A nanobody against an MPN domain protein

The nanobody covers a patch formed by two helices and the loops that follow them on an MPN domain-containing protein from Alphaproteobacteria. Leucine, valine and phenylalanine make a hydrophobic centre, bordered by charged side chains and exposed backbone. All structures and binding outcomes here come from computation, and none has been measured.

Target: MFDNWRAVTDYARAELAGQMTEQARTLYLDGRNQLISEKIQEGTVDTAPLYPREVVRGALEAGASALILIHNHPSGDPTPASADISVTRVVVEAAKVFDISVHDHLIVGRGEVFSMRGRGLL

Starting nanobody: EVQLQASGGGLVQPGGSLRLSCAASGITFPIRTMSWYRQAPGKQREVVATINTDLITFYQDSVEGRFTISRDMAKNTVYLQMNSLKPEDTAVYFCNAVTIPEERIHYWGQGTQVTVSS

The predicted pose of the binder on its target:
């Protein structure tokens, strides 16, 4: 279940820690924070593309009420790049227009998970 | 519970037009975003158009410029004006509505068949 921060961060750590390339995942959730579907995008060592229009399209296609963005940094440093922050904010604003919440964007490093929501970036 | 009834489908020639409507009943909480989806045989359901309470819209690229979503807030009804119809628009069209308060529950209608063929 993805209805609390620890469940999501444990999942993110288990799936994405130690990956040699960037992988991005979008978790589409219903109104009770139950997982409807998951979209996995593989990237290269230094990028996994995140496209706001496609994230919102996926949420609409799933009938989602909320979503969570996750990706890893193969370097082990979970600190978001400025591009990560700016694209996330575009996703938040686009989703909000259609009553879709972006609960968080989690970045998985070596042993830590960075929460954009927890650091006030969203 | 909210019930959505879609209508207006039918058989039409390429280049023709249809107008779909979908009325919501059984409303206990305000209707927010309303959408049209479609599903062709053997294909996954896809969003066609979405409209919020401020009348801001989203369109799938393949229909933008040809389809227009609109709504009547007082009647809790959403419409889809479909112009310049193509055979690839053939599908069952479904409406969807989101309600408040807390869970942002999505309600789905039964669907109406649109067939575009000579």
């Amino acid at each position: 279940m993805f209805d609390n921060w620890r469940a999501v961060t444990d999942y993110a750590r288990a799936e994405l820690a130690g990956q040699m390339t960037e992988q991005a995942r979008t978790l589409y959730l219903d109104g009770r924070n139950q997982l409807i579907s998951e979209k996995i995008q593989e990237g290269t060592v230094d990028t996994a593309p995140l496209y706001p229009r496609e994230v919102v399209r996926g949420a609409l296609e799933a009938g989602a009420s909320a979503l969570i963005l996750i990706h890893n940094h193969p370097s082990g440093d979970p600190t978001p790049a400025s591009a990560d922050i700016s694209v996330t904010r575009v996703v938040v604003e686009a989703a909000k227009v259609f009553d879709i919440s972006v609960h968080d964007h989690l970045i998985v490093g070596r042993g830590e998970v960075f929460s954009m929501r927890g650091r006030g970036l969203l | 519970e909210v019930q959505l009834q879609a209508s207006g489908g039918g058989l039409v020639q390429p280049g023709g037009s249809l107008r779909l409507s979908c009325a919501a009943s059984g409303i206990t909480f305000p209707i927010r975003t309303m959408s049209w989806y479609r599903q062709a045989p053997g294909k996954q359901r896809e969003v066609v158009a979405t409209i919020n309470t401020d009348l801001i819209t989203f369109y799938q690229d393949s229909v933008e410029g040809r389809f227009t979503i609109s709504r009547d807030m007082a009647k809790n009804t959403v419409y889809l004006q479909m112009n310049s119809l193509k055979p690839e628009d053939t599908a069952v069209y479904f409406c969807n509505a989101v309600t408040i308060p807390e869970e942002r529950i999505h309600y789905w209608g039964q669907g109406t068949q649109v067939t575009v063929s000579s």

Numbering is sequential along each chain, without an antibody scheme. At the start, the binder's CDR2 loop covers target Leu60, Val97 and Phe98, CDR1 meets target Asp99, and CDR3 reaches the neighbouring loops. The framework lies along the target helix bearing Arg53, Arg57 and Glu61. Each candidate is compared with its parent, the best design so far.

The first candidate, T33A, ranks worse. Binder Thr33 rests against target Phe98 and hydrogen-bonds to Asp99 through both backbone and side chain. Alanine has no hydroxyl and less bulk, and either loss could matter. The variant cannot be placed reliably on the target, so its contacts are unknown.

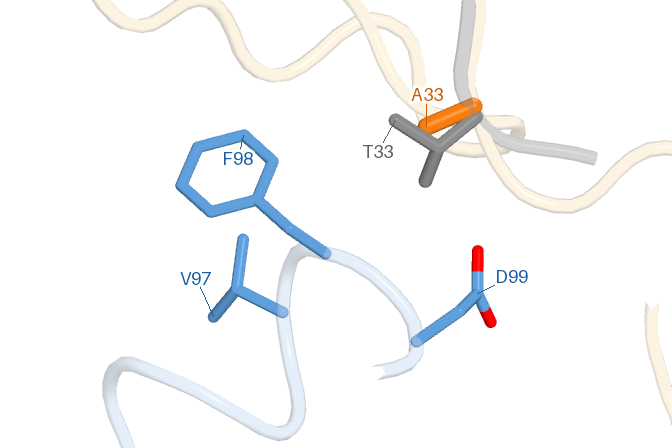
T33A overlaid on the parent's pose near target Val97, Phe98 and Asp99, with the old side chain gray, the new one orange and target residues blue. These views use one predicted model apiece and draw its polar contacts as dashes; the discussion ignores those that don't recur across predictions.

T33Y+V98Q is a poorer predicted binder. Tyrosine may be too large for the space beside target Phe98, while binder Val98 only grazes target Asp99 in the parent. No dependable arrangement emerges, and the two effects cannot be separated.

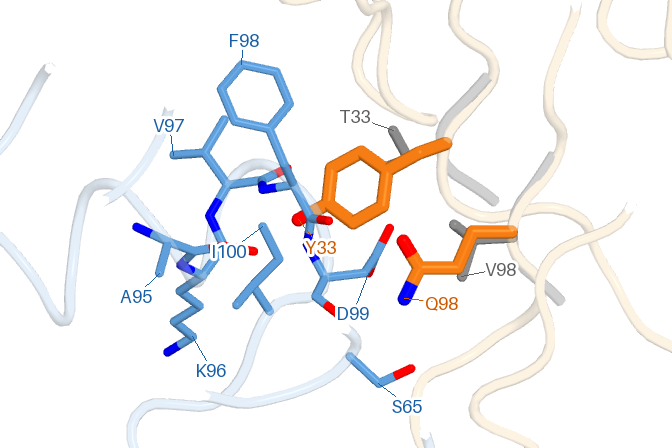
T33Y+V98Q overlaid on the parent's pose, with target Ser65 and Ala95 through Ile100.

T50L+N52D is predicted to be harmful. Binder Thr50 sits against target Leu60 and Phe98, and binder Asn52 hydrogen-bonds to the backbone of target Val97. The new contacts are uncertain, but leucine could crowd the patch, and aspartate cannot donate a hydrogen bond as asparagine does.

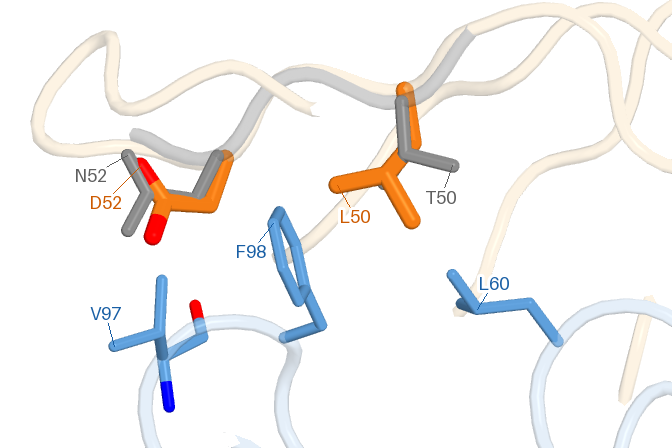
T50L+N52D on the parent's pose, beside target Leu60, Val97 and Phe98.

With T33P+F58I, the design ranks worse. Proline lacks the backbone NH that binder Thr33 may offer target Asp99. Isoleucine removes the ring of binder Phe58, which spans target Arg53, Arg57, Leu60 and Phe98. Either change could explain why no clear binding mode appears.

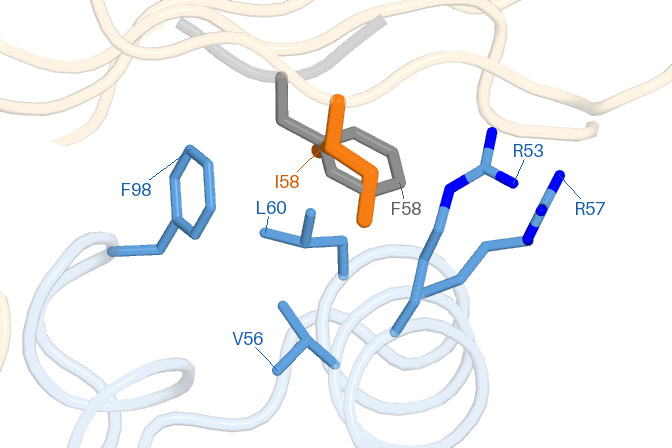
F58I among target Arg53, Val56, Arg57, Leu60 and Phe98.

N52R is predicted to be damaging. Arginine can donate hydrogen bonds, but is probably too long to reproduce asparagine's close fit to target Val97. Where it would settle is unresolved.

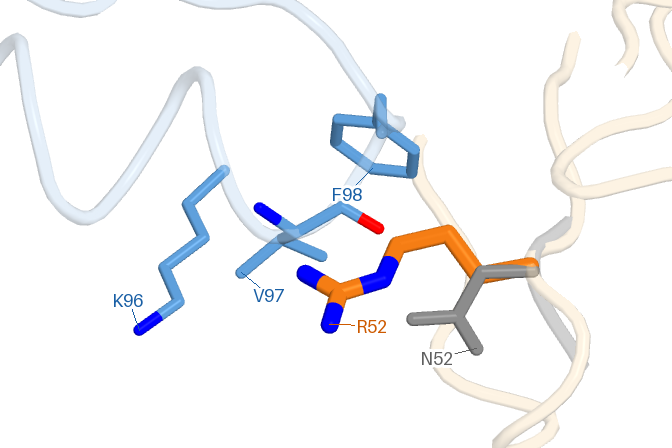
N52R overlaid on the parent's pose near target Lys96, Val97 and Phe98.

R32A+N52D ranks below the parent. Alanine gives up the salt bridge from binder Arg32 to target Asp99, and aspartate would bring negative charge toward the backbone of target Val97. Both are plausible costs, though there is no trustworthy structure to check.

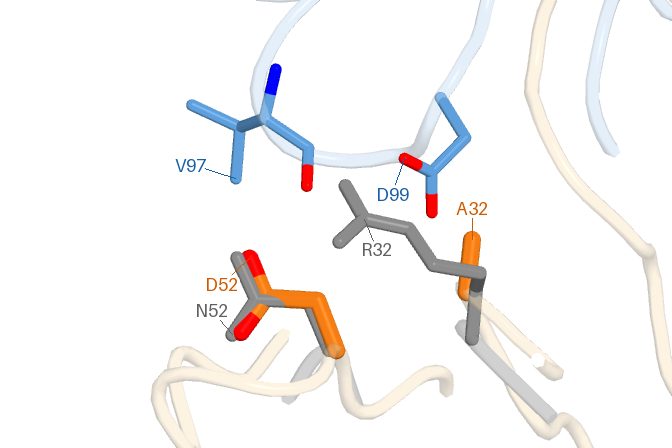
R32A+N52D on the parent's pose, with target Val97 and Asp99.

F58N makes a poorer predicted binder. Its placement is uncertain, but a small polar amide seems ill suited to replace a ring covering target Leu60, Phe98 and two arginine side chains.

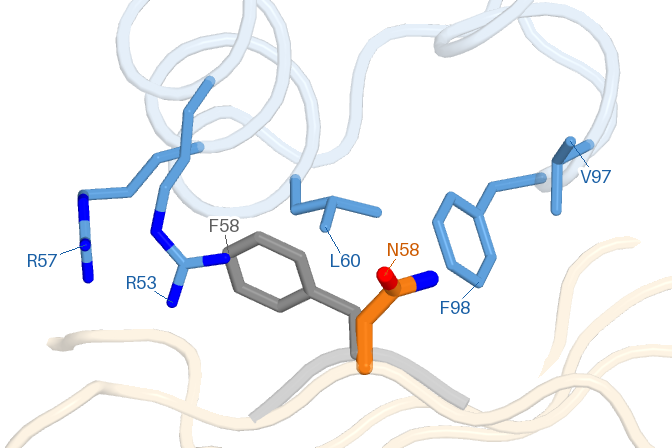
F58N on the parent's pose, among target Arg53, Arg57, Leu60, Val97 and Phe98.

In CDR3, H106D ranks worse. Binder His106 hydrogen-bonds to the backbone of target Gly63 and Ala64. The variant has no reliable pose, perhaps because a carboxylate is a poor partner for backbone carbonyls.

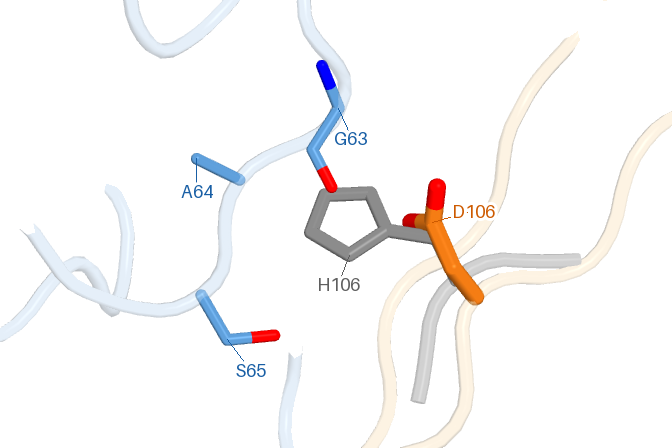
H106D overlaid on the parent's pose beside target Gly63, Ala64 and Ser65.

I56L is predicted to be harmful. Binder Ile56 leans on target Val97. Leucine is similarly hydrophobic but branches differently, so shape may matter here, although its contacts cannot be established.

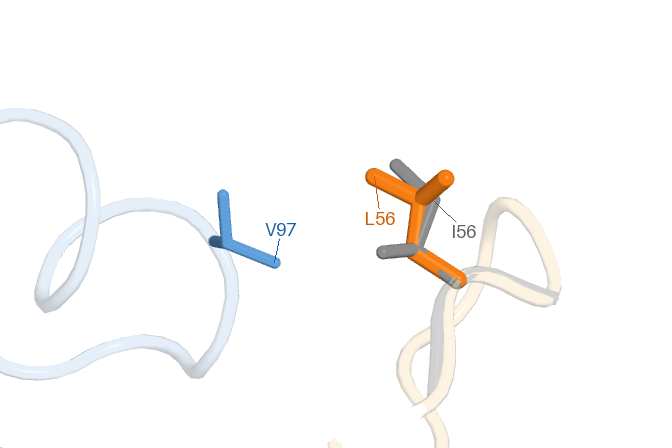
I56L on the parent's pose, next to target Val97.

R32L+E103D ranks worse, leaving the starting nanobody as the parent. Binder Glu103 only brushes target Gly31 and Ser65, whereas leucine at binder position 32 cannot keep the salt bridge to target Asp99. That loss is a reasonable suspect, but the paired changes and uncertain pose leave it unproven.

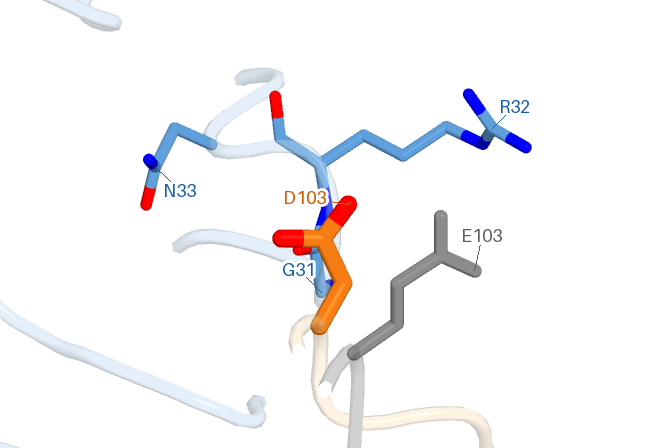
E103D on the parent's pose, near target Gly31, Arg32 and Asn33.

T99V+E103Q is a better predicted binder and becomes the parent. Neither threonine nor valine at binder position 99 makes lasting contact with the target, and Gln103 skims target Gly31 and Ser65 just as glutamate does. The pair removes a hydroxyl and a negative charge from CDR3, but the contacts do not explain the gain.

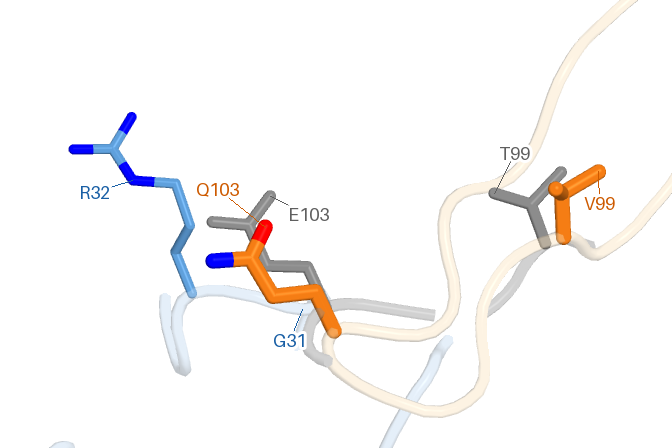
T99V+E103Q with target Gly31 and Arg32.

T33I+T50G ranks far worse than this new parent. Isoleucine removes the hydroxyl that bonds to target Asp99, and glycine removes the side chain lying against target Leu60 and Phe98. No convincing complex results, possibly because glycine leaves a gap or loosens CDR2.

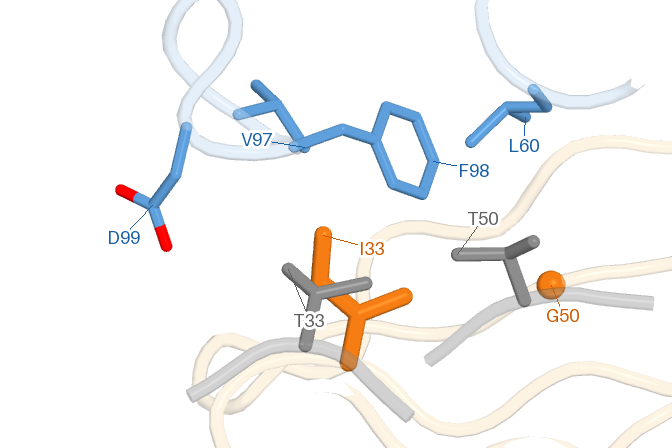
T33I+T50G with target Leu60, Val97, Phe98 and Asp99.

T33I alone is predicted to be advantageous and is carried forward. Binder position 33 trades its hydrogen bonds to target Asp99 for hydrophobic contact with Phe98. Isoleucine keeps threonine's branching near the backbone, which may provide a fit that alanine, tyrosine and proline lack. The result also points to T50G as the harmful part of the previous pair.

Other contacts shift too. Binder Glu64 gains a salt bridge to target Arg53 and binder Ile100 settles against target Asp99, while binder Asp61 comes near the like charge of target Glu54. Binder Arg32 and Arg104 stop packing against Asp99, and Arg104 loses its backbone hydrogen bond to target Ser65.

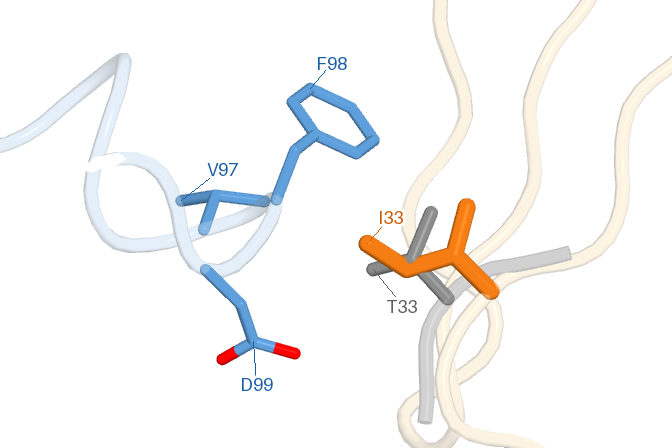
T33I beside target Val97, Phe98 and Asp99.

F29E ranks better and joins the parent. Neither side chain at this CDR1 position holds a contact with the target, so the effect is probably indirect. Binder Asn52 now touches target Phe98, and binder Phe58 reaches target Val56. Meanwhile, binder Arg104 loses contacts with target Ala64 and Ser65, and binder His106 loses its hydrogen bond to target Gly63. Closer packing at the centre may outweigh these losses at the edge.

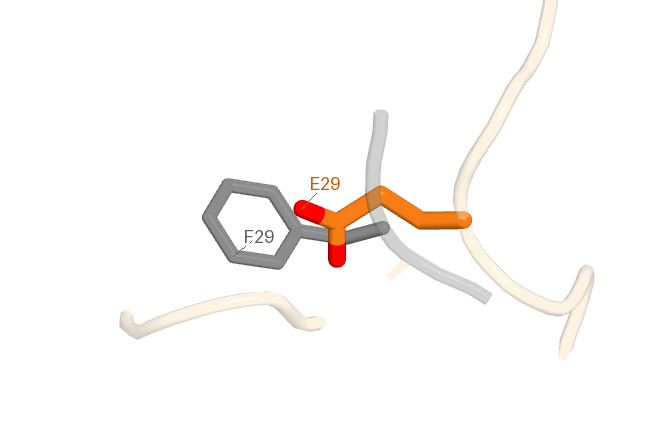
F29E, with no target residue close enough to be drawn.

R104I is a far poorer predicted binder. In the parent, binder Arg104 hydrogen-bonds to the backbone of target Phe98 and Asp99. An isoleucine side chain cannot do this, which may be why the variant finds no well-defined position.

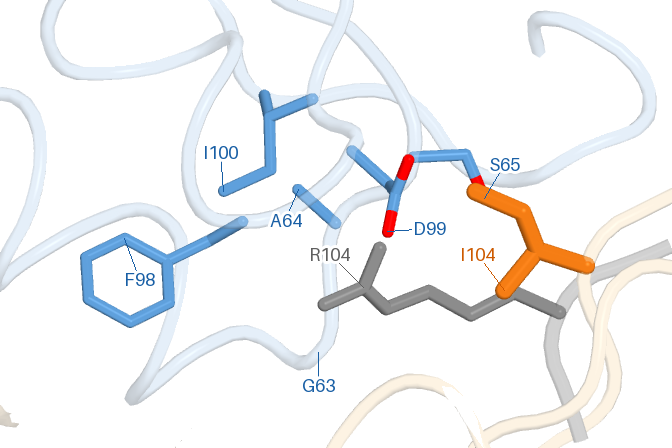
R104I with target Gly63 through Ser65 and Phe98 through Ile100.

F58D is predicted to be highly damaging. The parent's Phe58 lies across target Arg53, Val56, Arg57, Leu60 and Phe98. Aspartate might seem a match for the arginines, but no reliable pose supports that pairing. As with asparagine, losing the broad hydrophobic ring is the likely cost.

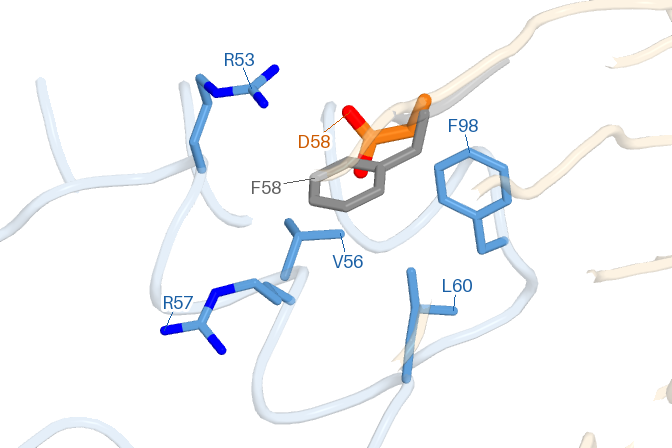
F58D on the parent's pose, among target Arg53, Val56, Arg57, Leu60 and Phe98.

The best design carries F29E+T33I+T99V+E103Q. It ranks far better than the start, and its interface is predicted with moderate confidence.

Final nanobody: EVQLQASGGGLVQPGGSLRLSCAASGITEPIRIMSWYRQAPGKQREVVATINTDLITFYQDSVEGRFTISRDMAKNTVYLQMNSLKPEDTAVYFCNAVVIPEQRIHYWGQGTQVTVSS

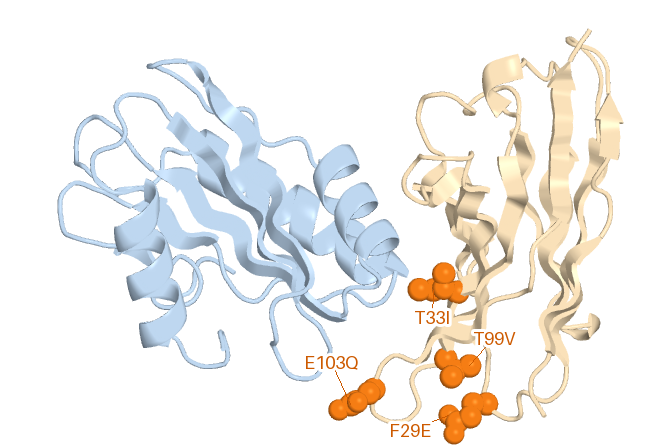
The whole final complex, with the target pale blue, the binder pale orange and side chains that differ from the start as orange spheres.

The predictions favor a binder that closely covers target Leu60, Val97 and Phe98. On the nanobody, that means an aromatic ring at 58, isoleucine at 33 and 56, a compact threonine at 50 and a short hydrogen-bond donor, asparagine, at 52. Around this centre, they favor binder Arg104 bonding to target backbone, and the modelled interface keeps binder Arg32 paired with target Asp99. Framework Tyr37 and Val47 meet the target helix, and framework Asp61 and Glu64 pair with target Arg53, though none of these four is tested by a change.

Away from the main contacts, the predictions favor binder Glu29 and the combination of Val99 and Gln103. They argue against small polar or acidic residues at 58, alanine at 33, glycine at 50, arginine at 52, leucine at 56, isoleucine at 104 and aspartate at 106.